# Reshaping a minibinder against an archease domain protein

The target is an archease domain-containing protein from the Parcubacteria group: MTDQGFEILEHTADLRIKAWGKTKEELFKNALRGMAYVQKEEARIKKQESRITKKVQVKSTDMTALLIDFLSEVLTQSQINRVVFFDANFKAFSDTPSADSGQVELEAEIEGIKVDEFDEDIKAVTYHEAEVKQNPEGVYETKIVFDI

The starting binder has 70 residues: NREEKIAKVRRELDYLKRQIEDLSEQMEEAKKAGIDSEAAREEYLYLVVRYKIWTRQYKKAFEYYMELLQ

Computed backbone of the complex, before any changes:
Amino acid sequence: MTDQGFEILEHTADLRIKAWGKTKEELFKNALRGMAYVQKEEARIKKQESRITKKVQVKSTDMTALLIDFLSEVLTQSQINRVVFFDANFKAFSDTPSADSGQVELEAEIEGIKVDEFDEDIKAVTYHEAEVKQNPEGVYETKIVFDI
Amino acid sequence: NREEKIAKVRRELDYLKRQIEDLSEQMEEAKKAGIDSEAAREEYLYLVVRYKIWTRQYKKAFEYYMELLQ
């Protein structure tokens, strides 16, 4: 679990995870993997006979919001297609606001597998506890709270 | 601390309200344009699911805000 870049945290009413990565892109990938784990246990994801890909583009005001909006977009695609998306390949990833929009943005190709049902019905990805920051070791990390 | 959390969630609520309002306009425009084609129906489905998720995010943010005010 520790080498996978995320861990499930103790929760009372909602489900929380902590995600981390050496780069912001790695943090986003590991946060996605954490959300996928919540949606469907890791063992079921190992069966990769028919992979589904989707292209997503997300823009937000800052890096923390970009992460939550990214996960929310993935959740949207997951519900529409009944797919657990467990990986992302970033075609563009900007943490500097563009001159035109004043926003940070990403473009990704997300990859997953179709499922008959989810183990957990994630209803939303929330903003409150999320704060992308570097820890004393220089690793990017954040908590993420899922509404289940 | 508590004051920082209150300020943060207020900004989140404002952001989510704007997104929900914008999405509502897109949904109305999609209905007026017609949802007869497969592409139009897929677009409308996306809007409906996104609306559901954002309204749920708003509800959770509002509940958290109310807890902070206690």
């Amino acid at each position: 679990m520790t080498d996978q870049g995320f861990e499930i945290l103790e929760h009372t009413a909602d489900l929380r995870i902590k995600a981390w990565g050496k780069t912001k892109e790695e943090l986003f990938k590991n946060a996605l993997r954490g959300m996928a784990y919540v949606q469907k246990e890791e063992a079921r994801i190992k069966k990769q006979e028919s992979r589904i890909t989707k292209k997503v583009q997300v823009k937000s005001t800052d890096m923390t919001a970009l992460l939550i909006d990214f996960l929310s977009e993935v959740l949207t695609q997951s519900q529409i297609n009944r797919v657990v998306f467990f990986d992302a390949n970033f075609k563009a990833f900007s943490d500097t606001p563009s001159a035109d929009s004043g926003q940070v943005e990403l473009e990704a190709e997300i990859e997953g597998i179709k499922v008959d049902e989810f183990d957990e019905d994630i209803k939303a990805v929330t903003y409150h506890e999320a704060e992308v920051k570097q820890n004393p070791e220089g690793v990017y990390e954040t908590k993420i709270v899922f509404d289940i | 601390n508590r004051e920082e959390k209150i300020a943060k969630v207020r900004r989140e609520l404002d952001y989510l309200k704007r997104q929900i309002e914008d999405l509502s306009e897109q949904m109305e425009e999609a209905k007026k344009a017609g949802i007869d084609s497969e592409a139009a129906r897929e677009e409308y489905l996306y809007l409906v699911v996104r609306y559901k998720i954002w309204t749920r995010q708003y509800k959770k943010a509002f509940e958290y805000y109310m807890e902070l005010l206690q």

The target site combines a helical face, running from A65 to I80, with a strand and loop from K123 to E131. Nonpolar side chains such as L75, I80 and Y127 lie among the acids D69, E73 and D147. The binder meets this surface with its first and second helices.

All structures and binding effects here are computed, not measured. Each candidate is made from, and compared with, the best design so far, called the parent.

## R50→K/A61→R

R50→K/A61→R, both in the binder's second helix, is predicted to stabilize the complex. R50 rests against target S72 and T76, whereas K50 forms a salt bridge with target E73. A61 has no lasting contact, but the longer R61 reaches target Y127, and binder Q57 now leans on that ring too. Either replacement could be responsible, and both pass into the new parent.

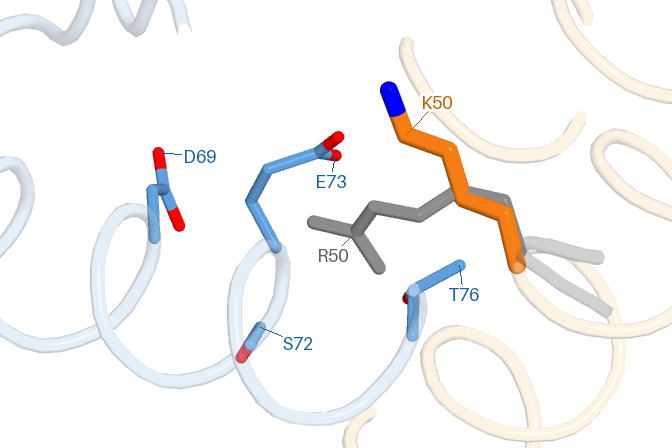
R50→K near target D69, S72, E73 and T76, with the old side chain gray, the new one orange and target residues blue. Throughout, dashed lines are the polar contacts of just the one model drawn; the text counts only contacts that most of the models share.

## K50→Y/Y64→Q

K50→Y/Y64→Q is a far poorer predicted binder. Tyrosine cannot reproduce K50's salt bridge to target E73, and glutamine removes the ring that Y64 lays against target H128. The candidate has no reliable modelled position on the target, so the two losses cannot be weighed.

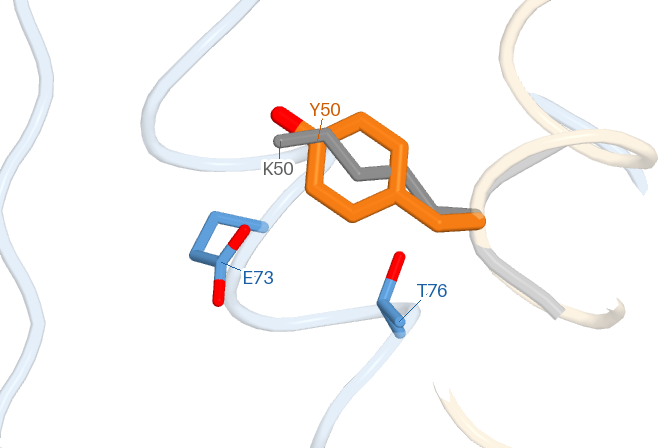
K50→Y beside target E73 and T76.

## D36→E

D36→E leaves predicted affinity about the same. This binder loop position makes no persistent target contact with either acid, which probably explains the indifference. The parent keeps D36.

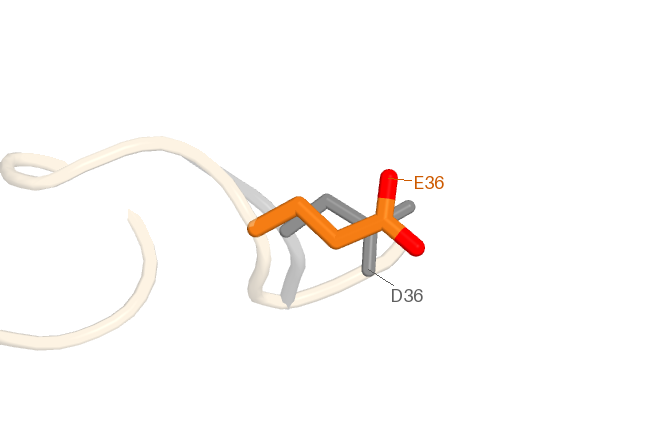
D36→E, with no target residue close enough to draw.

## I53→E

I53→E is expected to reduce affinity sharply, and no dependable bound arrangement emerges. In the parent, I53 sits against target L75 and T76. A carboxylate there would likely have to shed water without finding a compensating partner.

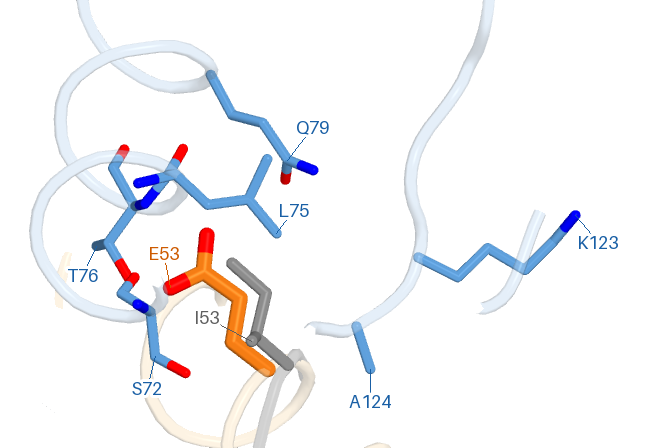
I53→E laid onto the parent's pose, near target L75, T76 and Q79.

## Y15→D/I53→L

The calculation disfavors Y15→D/I53→L. Y15, in the binder's first helix, touches target T61 and donates a hydrogen bond to target D69. D15 does neither and brings its negative charge close to D69. L53 still meets target L75 and T76 and adds Q79. Repulsion is a plausible cause, though leucine may share the blame.

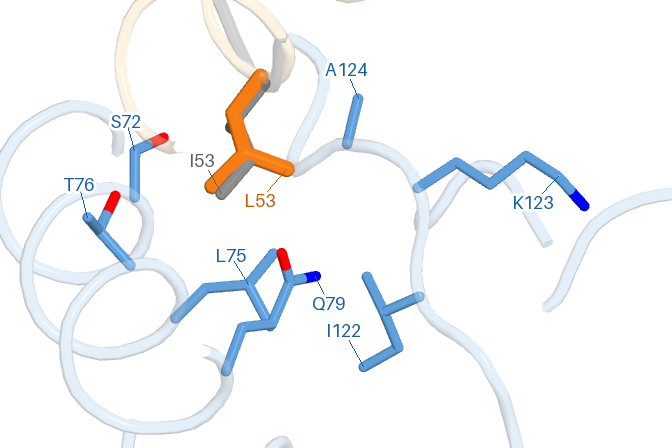
I53→L among target S72, L75, T76 and Q79.

## R61→A

Reverting with R61→A is predicted to destabilize the complex. Alanine cannot reach target Y127, and binder Q57 also comes away from that ring. Since K50 is still present, this comparison shows that R61 makes its own contribution to the modelled binding. The arginine stays.

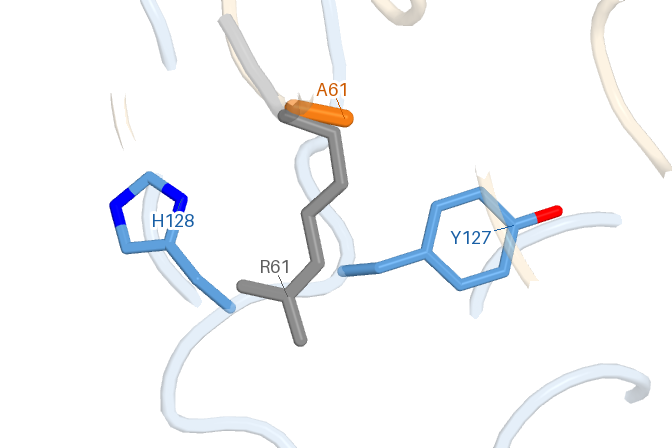
R61→A beside target Y127 and H128.

## V49→L/I53→L

V49→L/I53→L is strongly disfavored by the calculation. V49 nestles against target T76, Q79 and I80, but L49 retains only I80. L53 contacts target L75 and T76, as isoleucine does. Both positions remain hydrophobic, which suggests that shape matters along this target helix, although neither leucine is tested alone.

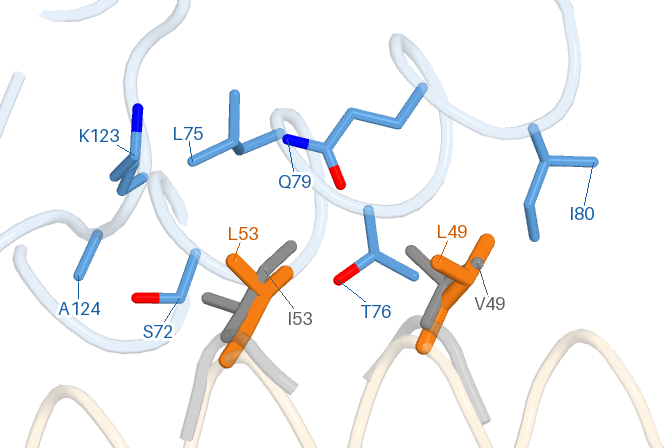
V49→L and I53→L along target L75, T76, Q79 and I80.

## L45→I/Y46→F/V49→M

L45→I/Y46→F/V49→M is expected to reduce affinity greatly. Position 45 only grazes target I80 before and after, and M49 keeps valine's partners. F46 lies against target T76, Q77 and I80 but, lacking a hydroxyl, loses Y46's hydrogen bond to target E73. That is the most visible loss, yet the bulkier methionine could also matter.

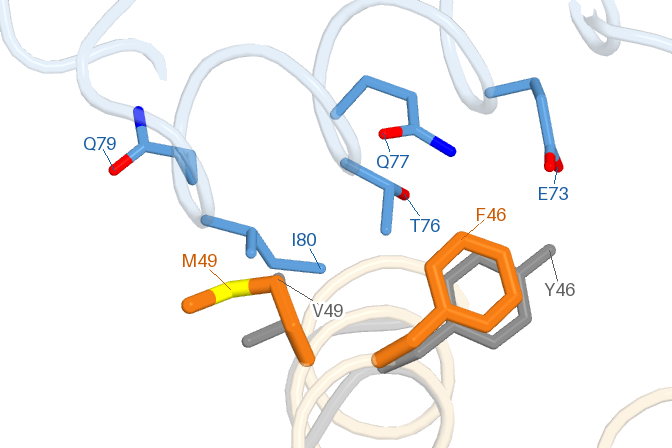
Y46→F and V49→M facing target E73, T76, Q77, Q79 and I80.

## L16→W/R61→I

L16→W/R61→I makes a much poorer predicted binder. Both new side chains still touch target Y127, and W16 also presses on target D69. Elsewhere, the salt bridge from binder K50 to target E73 disappears. The large indole may disturb the fit, and isoleucine removes a positive charge, but their effects are not separated here.

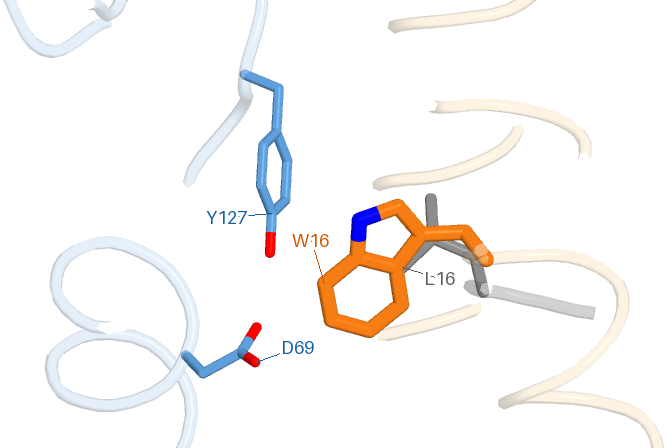
L16→W near target D69 and Y127.

## L16→F/V49→L/R56→A

L16→F/V49→L/R56→A is predicted to destabilize the complex severely. It enlarges the side chains facing target Y127 and I80, and removes R56's salt bridge to target D147. With no trustworthy model of the bound candidate, the damage cannot be traced to one replacement.

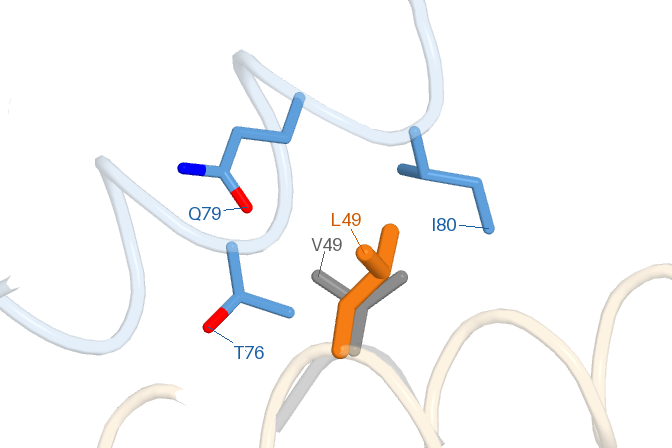
V49→L beside target T76, Q79 and I80.

## R56→M

R56→M is disfavored by the calculation. Methionine preserves arginine's packing against target K123 and A124 but loses contact with target D147, including the salt bridge. That ion pair appears to be worth more than relief from the positive charge of nearby K123.

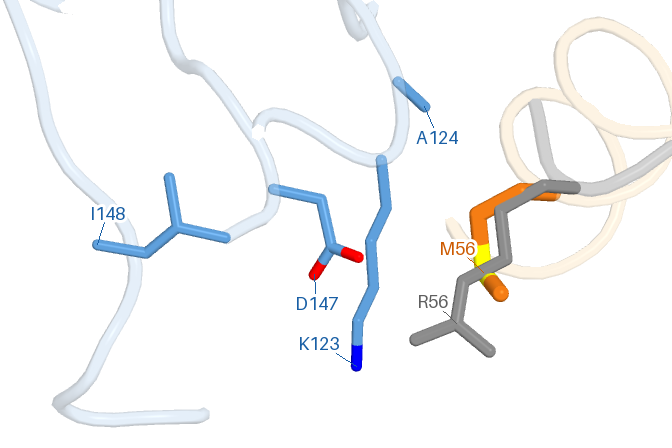
R56→M near target K123, A124 and D147.

## Y15→H

Y15→H is expected to enhance affinity. Histidine keeps tyrosine's contact with target T61 and its hydrogen bond to target D69, while also touching target S60. Binder Q19 gains a hydrogen bond to D69, and binder W54 shifts from D69 to target S72. The smaller polar ring may let these neighbors settle more comfortably. This candidate becomes the parent.

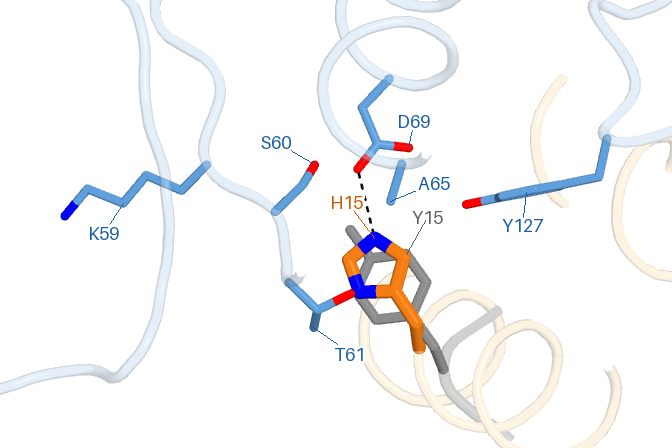
Y15→H among target S60, T61, A65 and D69.

## E12→Y/L16→Y/Y46→H

For E12→Y/L16→Y/Y46→H, predicted affinity is essentially unchanged. Positions 12 and 16 leave target Y127 and hydrogen-bond to target D62 and D69, respectively, while binder H15 loses its bond to D69. H46 keeps the hydrogen bond to target E73 but packs less widely than tyrosine. Gains and losses may cancel, and the parent is retained.

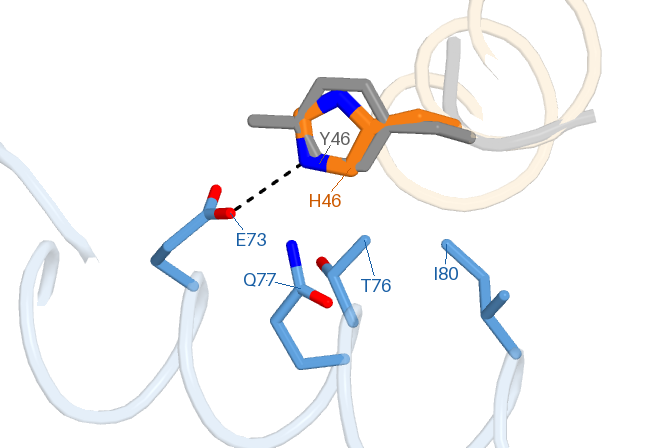
Y46→H facing target E73, T76, Q77 and I80.

## H15→A/Q19→N/I53→L

H15→A/Q19→N/I53→L is a far poorer predicted binder. The shorter A15 and N19 make no sustained target contact, giving up the hydrogen bonds to target D69 and the histidine's packing on target S60 and T61. L53 keeps isoleucine's partners. Abandoning D69 probably costs affinity, though leucine again complicates the reading.

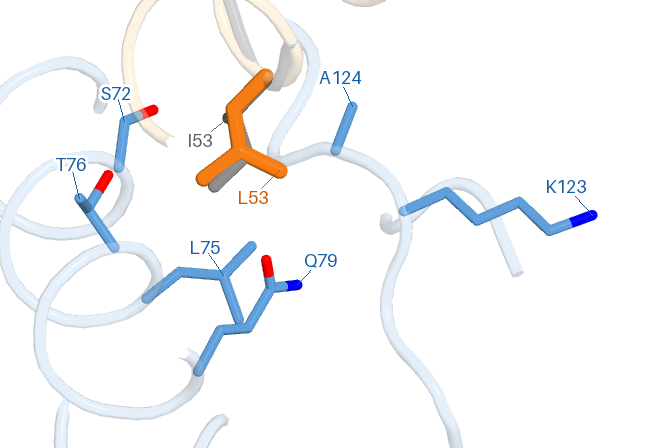
I53→L near target L75, T76 and Q79.

## E12→Q/D14→A/E28→A

The calculation favors E12→Q/D14→A/E28→A, all in the binder's first helix. Q12 rests on target Y127 just as E12 does, and positions 14 and 28 have no stable target contact in either form, so contacts do not explain the gain. Removing three negative charges may help against an acidic site, and alanine suits a helix. All three replacements carry forward into the new parent.

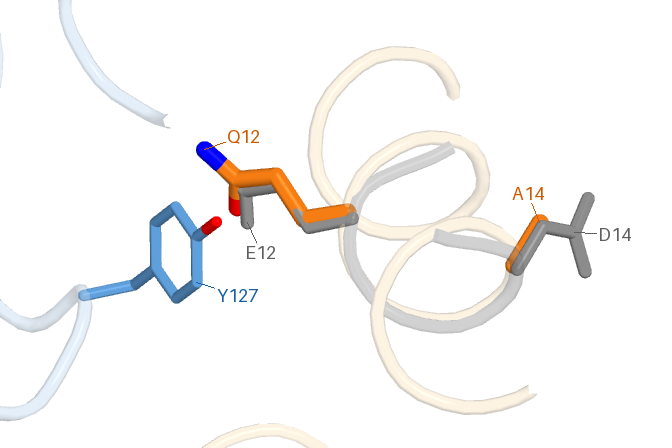
E12→Q and D14→A, with target Y127.

## R61→I

On its own, R61→I is predicted to destabilize the complex substantially. Isoleucine still touches target Y127, but binder L16 loses that ring and binder V49 loses target Q79. Merely reaching Y127 seems insufficient. Arginine's flat, charged tip may suit the aromatic ring and its acidic surroundings better.

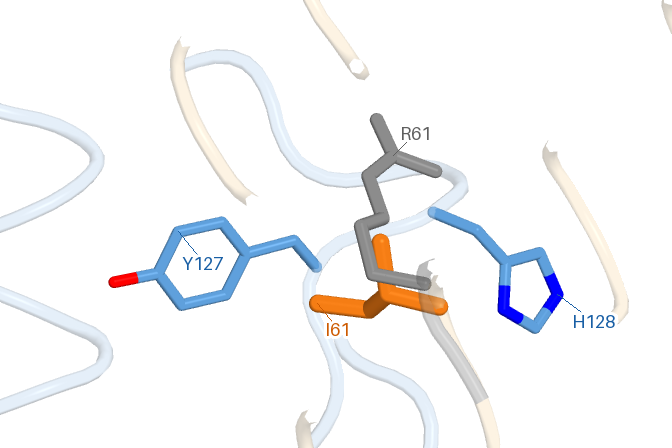
R61→I beside target Y127 and H128.

## Q12→I

Q12→I is expected to reduce affinity by a wide margin. I12 fails to maintain glutamine's contact with target Y127. Binder L16 also lets go of Y127, and binder Q19 loses its hydrogen bond to target D69. Branching close to the backbone may unsettle how the first helix lies on the target.

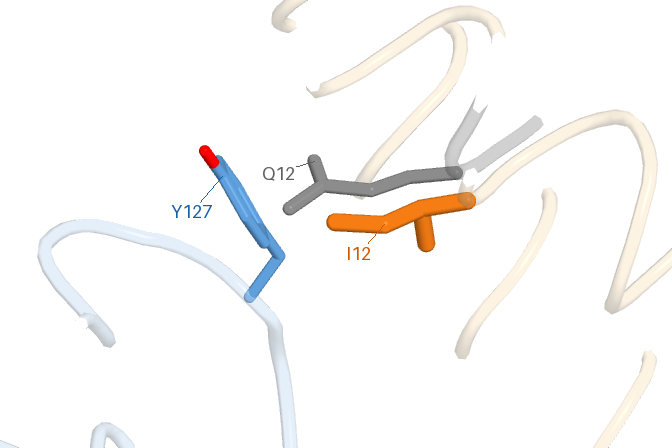
Q12→I next to target Y127.

## R61→M

R61→M is heavily disfavored by the calculation. Methionine contacts target Y127 and adds H128, while binder H15 slips off target T61 and binder V49 off target Q79. Even a long, flexible side chain does not substitute for arginine. Together with the alanine and isoleucine results, this points toward a role for its charged group.

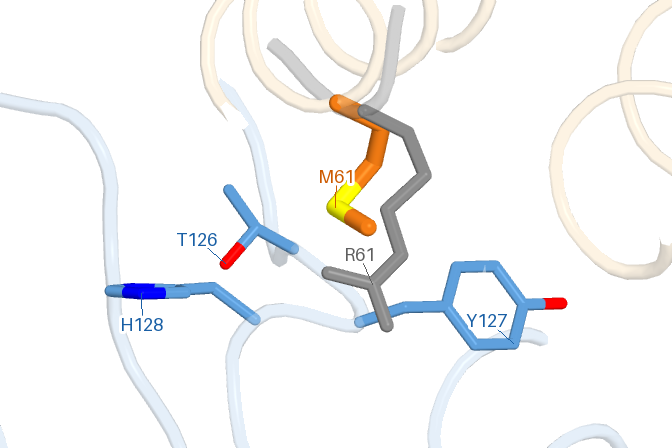
R61→M near target T126, Y127 and H128.

## K50→E/I53→V

K50→E/I53→V is a much poorer predicted binder and cannot be placed on the target with confidence. Glutamate would face target E73 with a like charge where lysine forms a salt bridge, and valine offers less surface to target L75 and T76. Both could hurt, so neither is singled out.

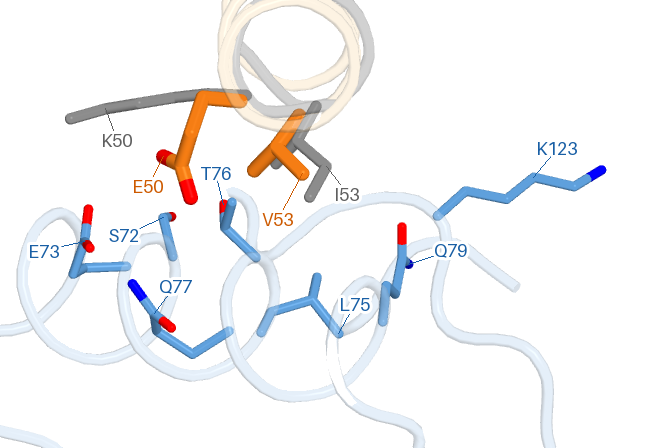
K50→E and I53→V laid onto the parent's pose, near target E73, L75 and T76.

## The resulting design

The best design combines E12→Q/D14→A/Y15→H/E28→A/R50→K/A61→R. It is a far better predicted binder than the start, and its interface is modelled with confidence.

Its sequence is: NREEKIAKVRRQLAHLKRQIEDLSEQMAEAKKAGIDSEAAREEYLYLVVKYKIWTRQYKKRFEYYMELLQ

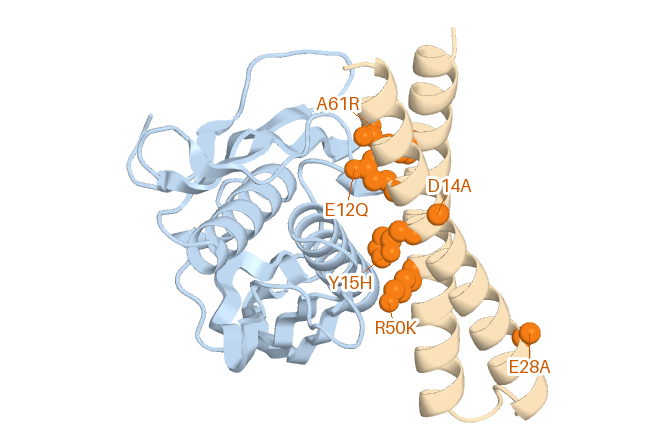
The whole final complex, with the target pale blue, the binder pale orange and side chains that differ from the start as orange spheres.

## What this target wants

Along the target's L75 to I80 patch, the predictions favor keeping binder V49 and I53, both compact and hydrophobic. Charge at 53 is strongly disfavored. Every other substitute at these positions also appears in a poorer candidate, though always alongside other replacements.

The target's acids call for hydrogen-bond donors and positive charges. In the models, binder H15 and Q19 engage D69, Y46 and K50 engage E73, and R56 pairs with D147. Single replacements support histidine over tyrosine at 15 and arginine over methionine at 56. Binder Q57, never varied, also hydrogen-bonds to target S72 and the backbone of V125. Avoid placing acids opposite the target's acids; a less negative first helix may help as well.

Around target Y127, the predictions favor binder R61, with Q12 and L16 also resting on the ring. Avoid isoleucine at 12, and alanine, isoleucine or methionine at 61. A hydrophobic side chain can preserve contact with this tyrosine and still give much weaker predicted binding.